Changing a minibinder against a SpoOB alpha-helical domain protein

Our starting design is a 64-residue minibinder that lays two helices and a strand against its target, a SpoOB alpha-helical domain-containing protein from Bacillota. The structures are computer models, so every effect on binding is a prediction rather than a measurement.

Target sequence: MLSNLLYKDAGRIQDGVELLSSILLRYGEVGSVNYWREQHALKFTFMIQQHQEVSSLREILKPALEFFHQLEGSSMRFFDLACRSEENVCVITITRDIESMTQREVGLIVELIKGKYKKQLFYDELYLPEDEQIFQEEMITQMLHSIHNDDIDKNVVVLREEGRVLVFRS

Starting design: SIMYYIEYEDGERSERIIEVGREVVREAVKEGLTDEETLQELKRALSKLPNGEKIIVEMYEIKV

The predicted pose of the binder on its target:
Amino acid sequence: MLSNLLYKDAGRIQDGVELLSSILLRYGEVGSVNYWREQHALKFTFMIQQHQEVSSLREILKPALEFFHQLEGSSMRFFDLACRSEENVCVITITRDIESMTQREVGLIVELIKGKYKKQLFYDELYLPEDEQIFQEEMITQMLHSIHNDDIDKNVVVLREEGRVLVFRS
Amino acid sequence: SIMYYIEYEDGERSERIIEVGREVVREAVKEGLTDEETLQELKRALSKLPNGEKIIVEMYEIKV
């Protein structure tokens, strides 16, 4: 149970912290989630062992997400993929507009990253029971459906480190 | 003047915040700091960023 994160003030969906935290709690593969207010976007980071070529990932990820949205009757407003390399680690950042984002798409992104990098992908093994996984998925779904671009009035950064979730609003 | 002081764009600012947050928490765990002491160190470290005193920081323990 995520007691400290589940007992936030009623109506706090508007500050985005609960959404971003739920994504981190459901998906141990995601290192951080940022809300970028200027672009009304979510940024997801993944950490991969060894240097990686992002062009091959982009060729897999962008068409898959475009097809996913075609099937859903929607479209991405924007998509960006970046990689930053440090020694034997690549930090991959995927940026998506929050307006067209869905929980199913978040899950698809994670599965595509896992499928491509497999054992090279760093992750937290959260050991969530299936019912807790479903609960977090439903919370992400509800919050993404309810959030509008003007509801989050600050930049928000949520990251995991040493069994803790850090939240920054600026 | 600071020789290599870097002005931040919003996107670069988020990356700096993440770096600071992870570094402080890793060091705090290594030194055995309490969560309250760690939060104080986070606030202190963030204040060194441009407009860092305006950053609101919270820390939560993950319990599953």
């Amino acid at each position: 149970m995520l007691s400290n994160l589940l007992y936030k003030d009623a109506g706090r969906i508007q500050d985005g912290v609960e959404l971003l935290s739920s994504i981190l709690l459901r998906y141990g593969e995601v290192g951080s989630v940022n809300y970028w207010r200027e672009q009304h976007a979510l940024k997801f980071t993944f950490m991969i062992q060894q240097h990686q070529e992002v062009s091959s990932l982009r060729e897999i990820l962008k068409p898959a997400l475009e097809f996913f949205h075609q099937l859903e009757g929607s479209s991405m407003r924007f998509f960006d993929l970046a990689c930053r390399s440090e020694e034997n680690v690549c930090v991959i950042t995927i940026t998506r507009d929050i307006e067209s984002m869905t929980q199913r798409e978040v899950g698809l992104i994670v599965e595509l990253i896992k499928g491509k990098y497999k054992k090279q992908l760093f992750y937290d093994e959260l050991y969530l029971p299936e019912d807790e996984q479903i609960f977090q998925e439903e919370m992400i779904t509800q919050m993404l459906h309810s959030i509008h671009n003007d509801d989050i009035d600050k930049n928000v950064v949520v990251l995991r480190e040493e069994g803790r979730v850090l939240v920054f609003r600026s | 003047s600071i020789m290599y002081y870097i002005e931040y764009e919003d996107g670069e600012r988020s990356e700096r915040i993440i770096e600071v947050g992870r570094e402080v928490v890793r060091e705090a765990v290594k030194e055995g700091l309490t969560d309250e002491e760690t939060l104080q160190e986070l606030k202190r470290a963030l204040s060194k960023l441009p407009n860092g005193e305006k950053i609101i920081v919270e820390m939560y323990e993950i319990k599953v």

The binder's strand pairs, backbone to backbone, with target V165, V167 and R169. Its first helix lies across target V157, L159 and E161, and its second reaches target R164, L166 and F168. Each mutant is built on the working design, the best so far, and compared with it.

Problem. Is this binder improved by D10E/S14E/K63P?

Solution. It appears so. In the first helix, E10 remains near the like-charged target E38 but adds a hydrogen bond to target N155. Where S14 only grazed the surface, the longer, acidic E14 forms a salt bridge with target K43 and rests against target V157. In the tail, P63 meets target L2, while binder V64 leaves target L128. No single change can claim the gain, and all three enter the working design.

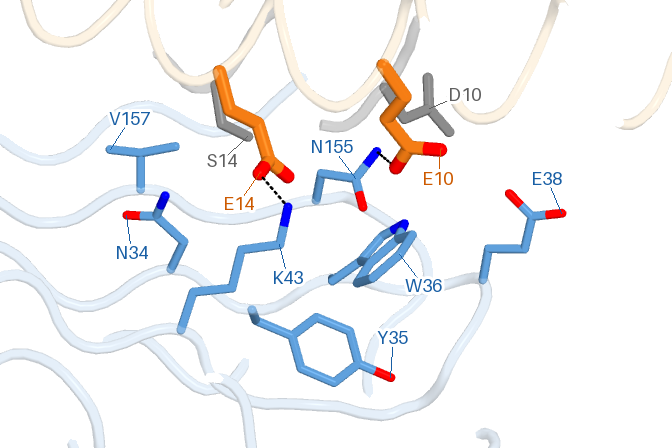
S14E and D10E near target E38, K43, N155 and V157, with old side chains gray, new ones orange and target residues blue. In every panel, a dashed line is a polar contact in that particular model; the discussion ignores those that don't recur across predictions.

Problem. Suppose Y60V were introduced into the binder. What would happen to its binding?

Solution. It would probably weaken. This strand position keeps its backbone hydrogen bond and its contact with target L5, but valine touches target V165 in place of V167. Binder I62 also loses its backbone bond to target G163. The larger ring may help seat this end of the strand, so Y60 stays.

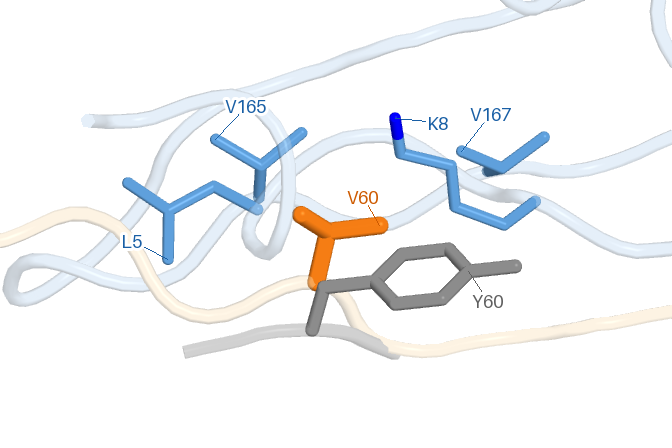
Y60V with target L5, K8, V165 and V167.

Problem. How does L42Y change affinity for the target?

Solution. It probably lowers it sharply. L42, in the second helix, lies against target L166, and with tyrosine there the binder has no reliably modelled placement. A bulky ring may not fit, though we have no trustworthy contacts to check. We keep leucine.

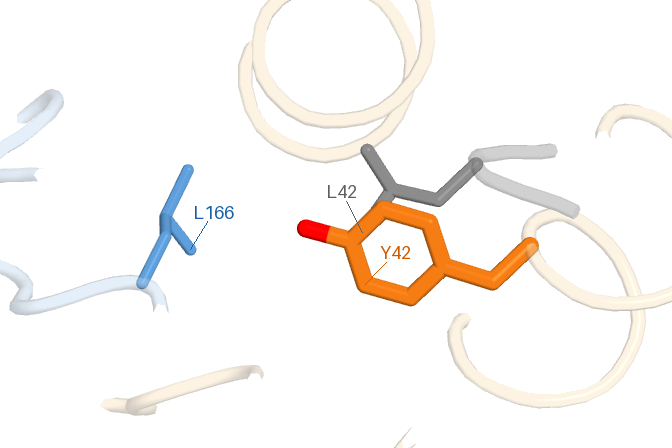
L42Y beside target L166.

Problem. Is binding lost with I6D?

Solution. No, a gain is predicted. I6, early in the first helix, only brushes target E38, and D6 makes no lasting contact with the target. The contacts do not explain the improvement, but D6 joins the working design.

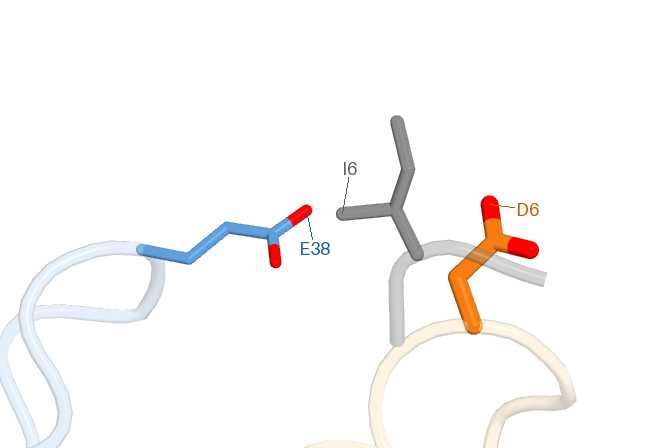
I6D near target E38.

Problem. Is this binder improved by L46E?

Solution. It appears not; predicted binding worsens greatly. L46, in the second helix, presses against target F168, whereas glutamate finds no stable partner. Binder I17 also leaves that ring, and I18 meets it instead. A charged group is presumably a poor neighbor for this hydrophobic patch, and L46 stays.

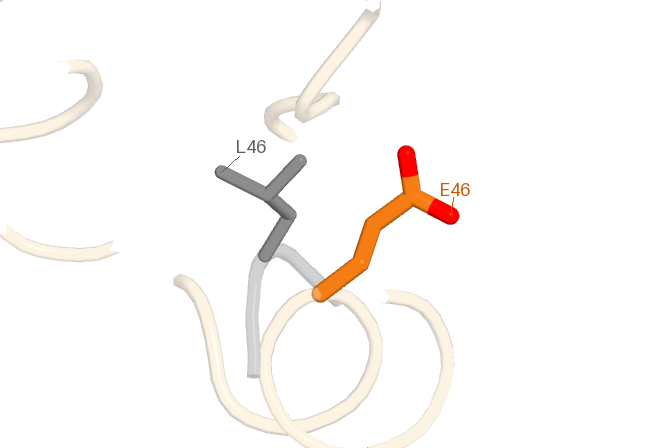
L46E, with the old binder laid onto the new pose.

Problem. Suppose S47A were introduced into the binder. What would happen to its binding?

Solution. Probably little change at all. Neither serine nor alanine at this second-helix position holds a contact with the target, which may explain the tolerance. The working design keeps serine.

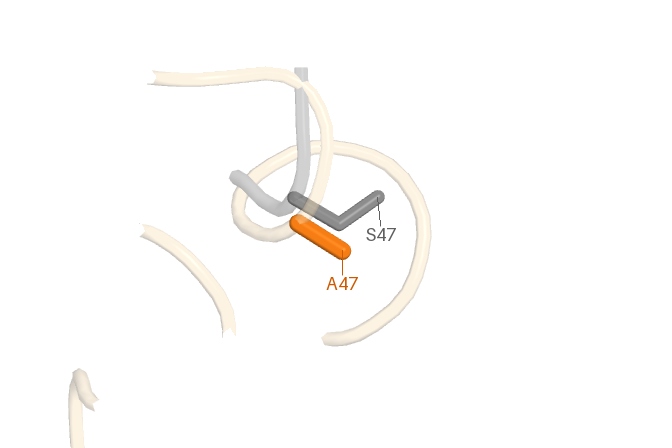
S47A, with no target residue close enough to draw.

Problem. How does L42F change affinity for the target?

Solution. It probably lowers it. Phenylalanine keeps leucine's contact with target L166 and adds target F168, while binder E14 slips off target V157. An extra contact need not mean a better fit. Both aromatics tried here fare worse, tyrosine much more so, suggesting that the space suits leucine's size and shape. L42 remains.

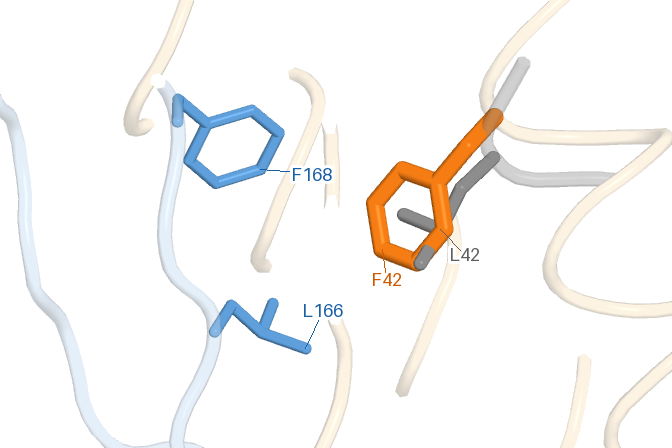
L42F with target L166 and F168.

Problem. Is binding lost with E58D?

Solution. No, it is predicted to hold about steady. The shorter acid preserves both the strand's backbone bond to target V167 and the salt bridge to target R169. Either length seems to serve, and we keep E58.

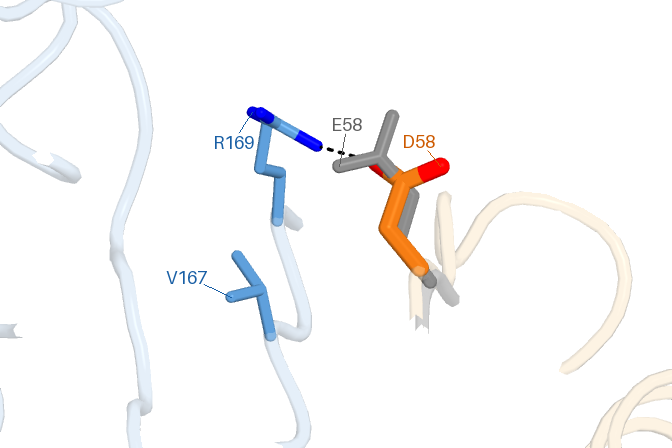
E58D with target V167 and R169.

Problem. Is this binder improved by E15Y/E19D/E58A?

Solution. It appears not; modelled binding worsens. In the first helix, Y15 still leans on target R84 but trades the salt bridge for a hydrogen bond to target T93, while D19 keeps its own bridge to target R84. A58 retains the backbone bond but cannot pair a charge with target R169. The binder also shifts position. The lost salt bridges are plausible causes, though we cannot separate the changes, and none is kept.

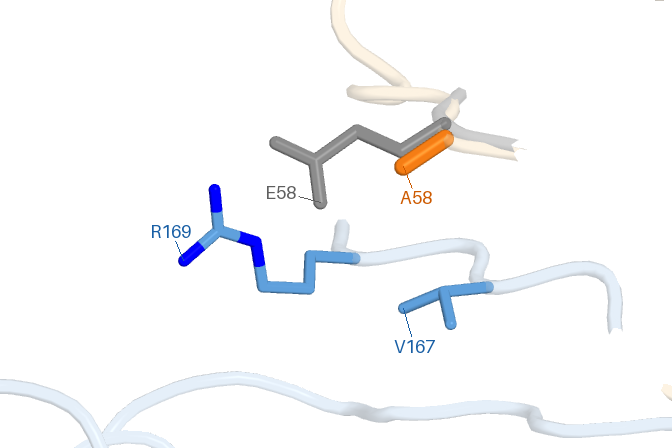
E58A with target V167 and R169.

Problem. Suppose E7D were introduced into the binder. What would happen to its binding?

Solution. Probably very little. E7, in the first helix, touches target E38 despite their shared negative charge, and the shorter D7 falls out of contact. Lost packing and eased repulsion may offset each other. E7 stays.

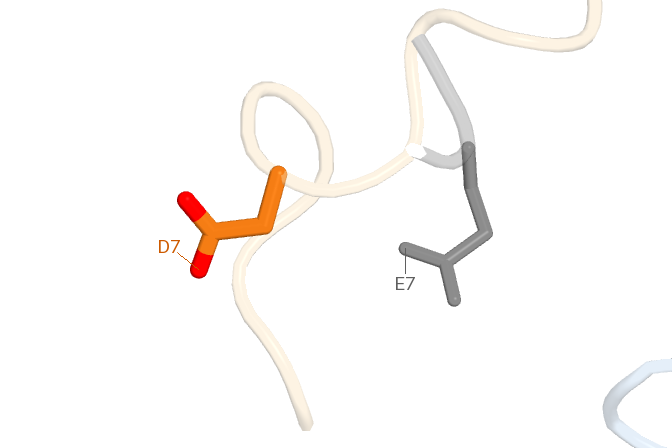
E7D, with the old binder laid onto the new pose.

Problem. How does K54N change affinity for the target?

Solution. It probably raises it. Both residues, in the loop before the strand, only skim target R169. Removing a positive charge near that arginine may help, but the direct contacts offer little explanation. Elsewhere, binder R22 gains target L159 and binder I62 gains target R160, while binder L42 loses target L166. N54 is carried forward.

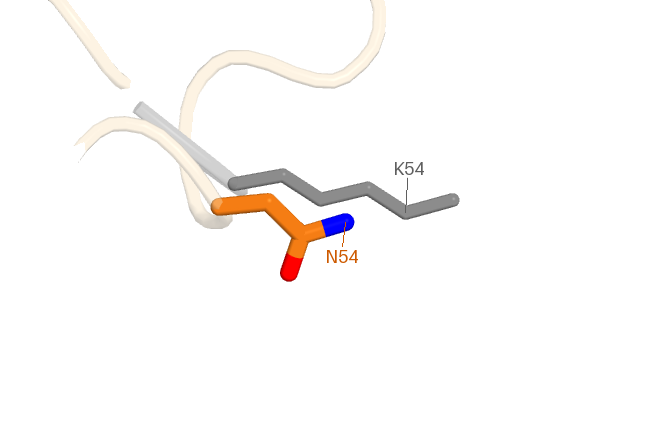
K54N, with no target residue close enough to draw.

Problem. Is binding lost with R22Q/I55Y/V57Y?

Solution. Yes, a large decline is predicted. R22, in the first helix, hydrogen bonds to the backbone of target G31 and R160 and forms a salt bridge with target E161. Neutral Q22 still touches target L159 but replaces those bonds with a hydrogen bond to target E161. In the loop, Y55 contacts target S170 instead of F168, while Y57 in the strand stays on target F168. Lost polar anchoring, crowding by the new rings, or both could be responsible. All three changes are dropped.

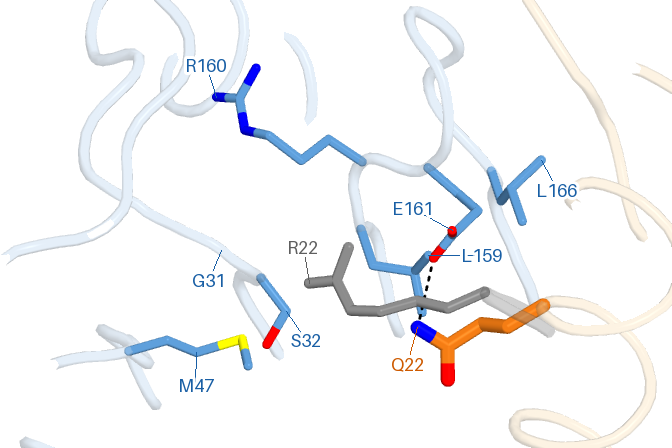
R22Q with target G31, L159, R160 and E161.

Problem. Is this binder improved by E14I/E15D/V29H?

Solution. It appears not; computed binding weakens. Isoleucine touches target N34, but gives up E14's hydrogen bond to it, the salt bridge to target K43 and the contact with target V157. D15 keeps the bridge to target R84 without the packing, and H29, further along the same helix, meets target E162 as valine did. Position 14 is a reasonable suspect, though it is not tested alone. The working design stands.

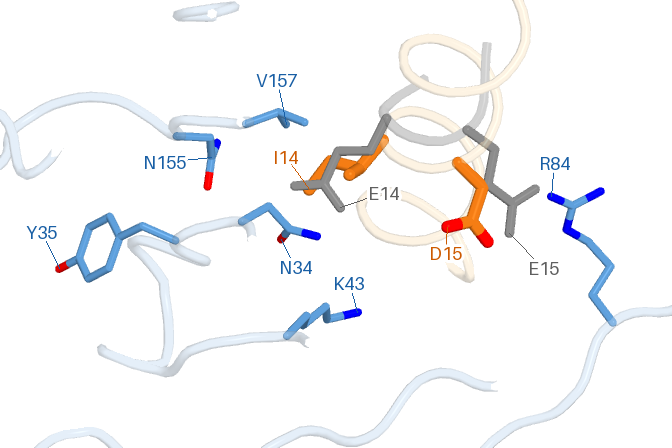
E14I and E15D with target N34, K43, R84 and V157.

Problem. Suppose S47A were introduced now that the binder carries N54. What would happen to its binding?

Solution. Again, probably little. Position 47 still has no lasting target contact, and although binder R13 loses a hydrogen bond to target S170, no clear cost appears. Serine remains.

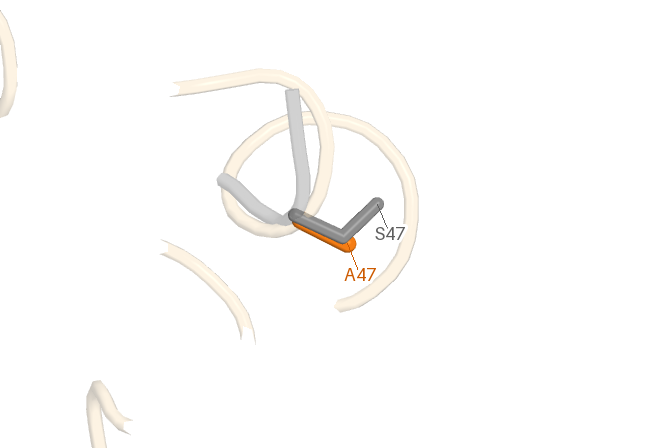
S47A in the later working design, with no target residue close enough to draw.

Problem. How does E7I/E10L/E61D change affinity for the target?

Solution. It probably lowers it. E7 now rests on target W36 and E10 bonds to target N155, but neither hydrophobic replacement holds a target contact. Binder E14 also loses its bond to target N34. In the strand, D61 preserves the salt bridge to target R164. This end of the first helix may prefer polar residues, though the changes are not isolated. We keep none.

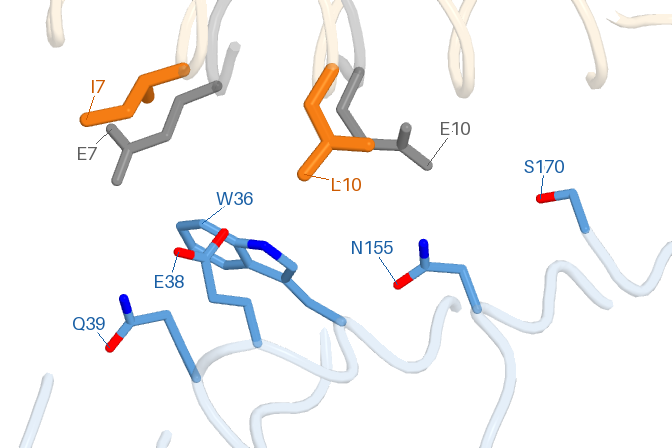
E7I and E10L near target W36, E38 and N155.

Problem. Is binding lost with I18V?

Solution. No, it is expected to stay much the same. In the middle of the first helix, the smaller valine keeps target L159 but no longer reaches target V157. That contact seems dispensable, yet nothing is gained, so I18 stays.

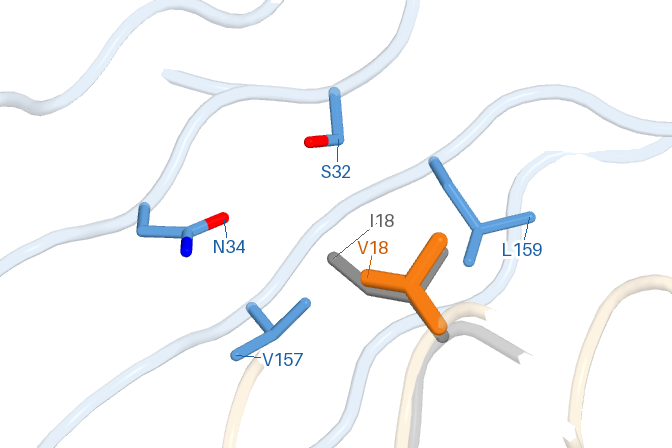
I18V with target V157 and L159.

The best design overall carries I6D/D10E/S14E/K54N/K63P. It is predicted to bind far better than the start, with a confidently modelled interface.

Final design: SIMYYDEYEEGEREERIIEVGREVVREAVKEGLTDEETLQELKRALSKLPNGENIIVEMYEIPV

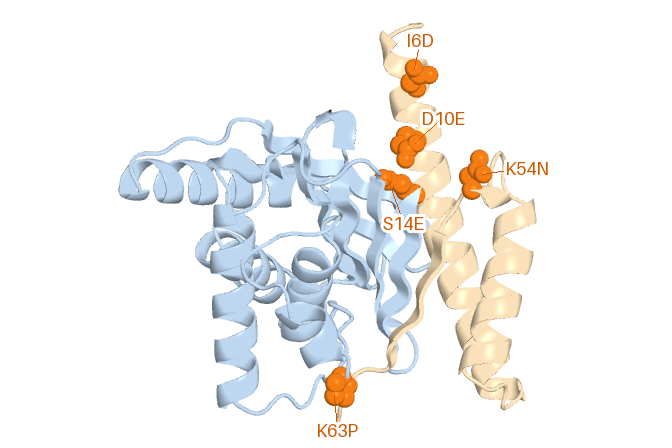
The final complex, with the target pale blue, the binder pale orange and the side chains that differ from the start as orange spheres.

What does this target want from a binder? The predictions favor a strand paired with target V165, V167 and R169, with a large side chain like Y60 against target L5 and V167. They favor aliphatic residues around target L166 and F168, notably binder L42 and L46, alongside I17, I55 and V57. Binder position 18 accepts either isoleucine or valine against target L159.

Around this core, the favored design matches the target's polar groups. Binder E10 meets target N155, E14 meets target K43, E15 meets target R84, and an acid of either length at 58 meets target R169. Binder R22 engages target E161 and nearby backbone. Most of these preferences rest on grouped changes and are less certain. At the margins, the models prefer aspartate at binder position 6 and asparagine at 54, for unclear reasons.

The predictions argue against aromatics at binder position 42, an acid at 46 and valine at 60, and more tentatively against trading the first helix's charged contacts for neutral or hydrophobic side chains.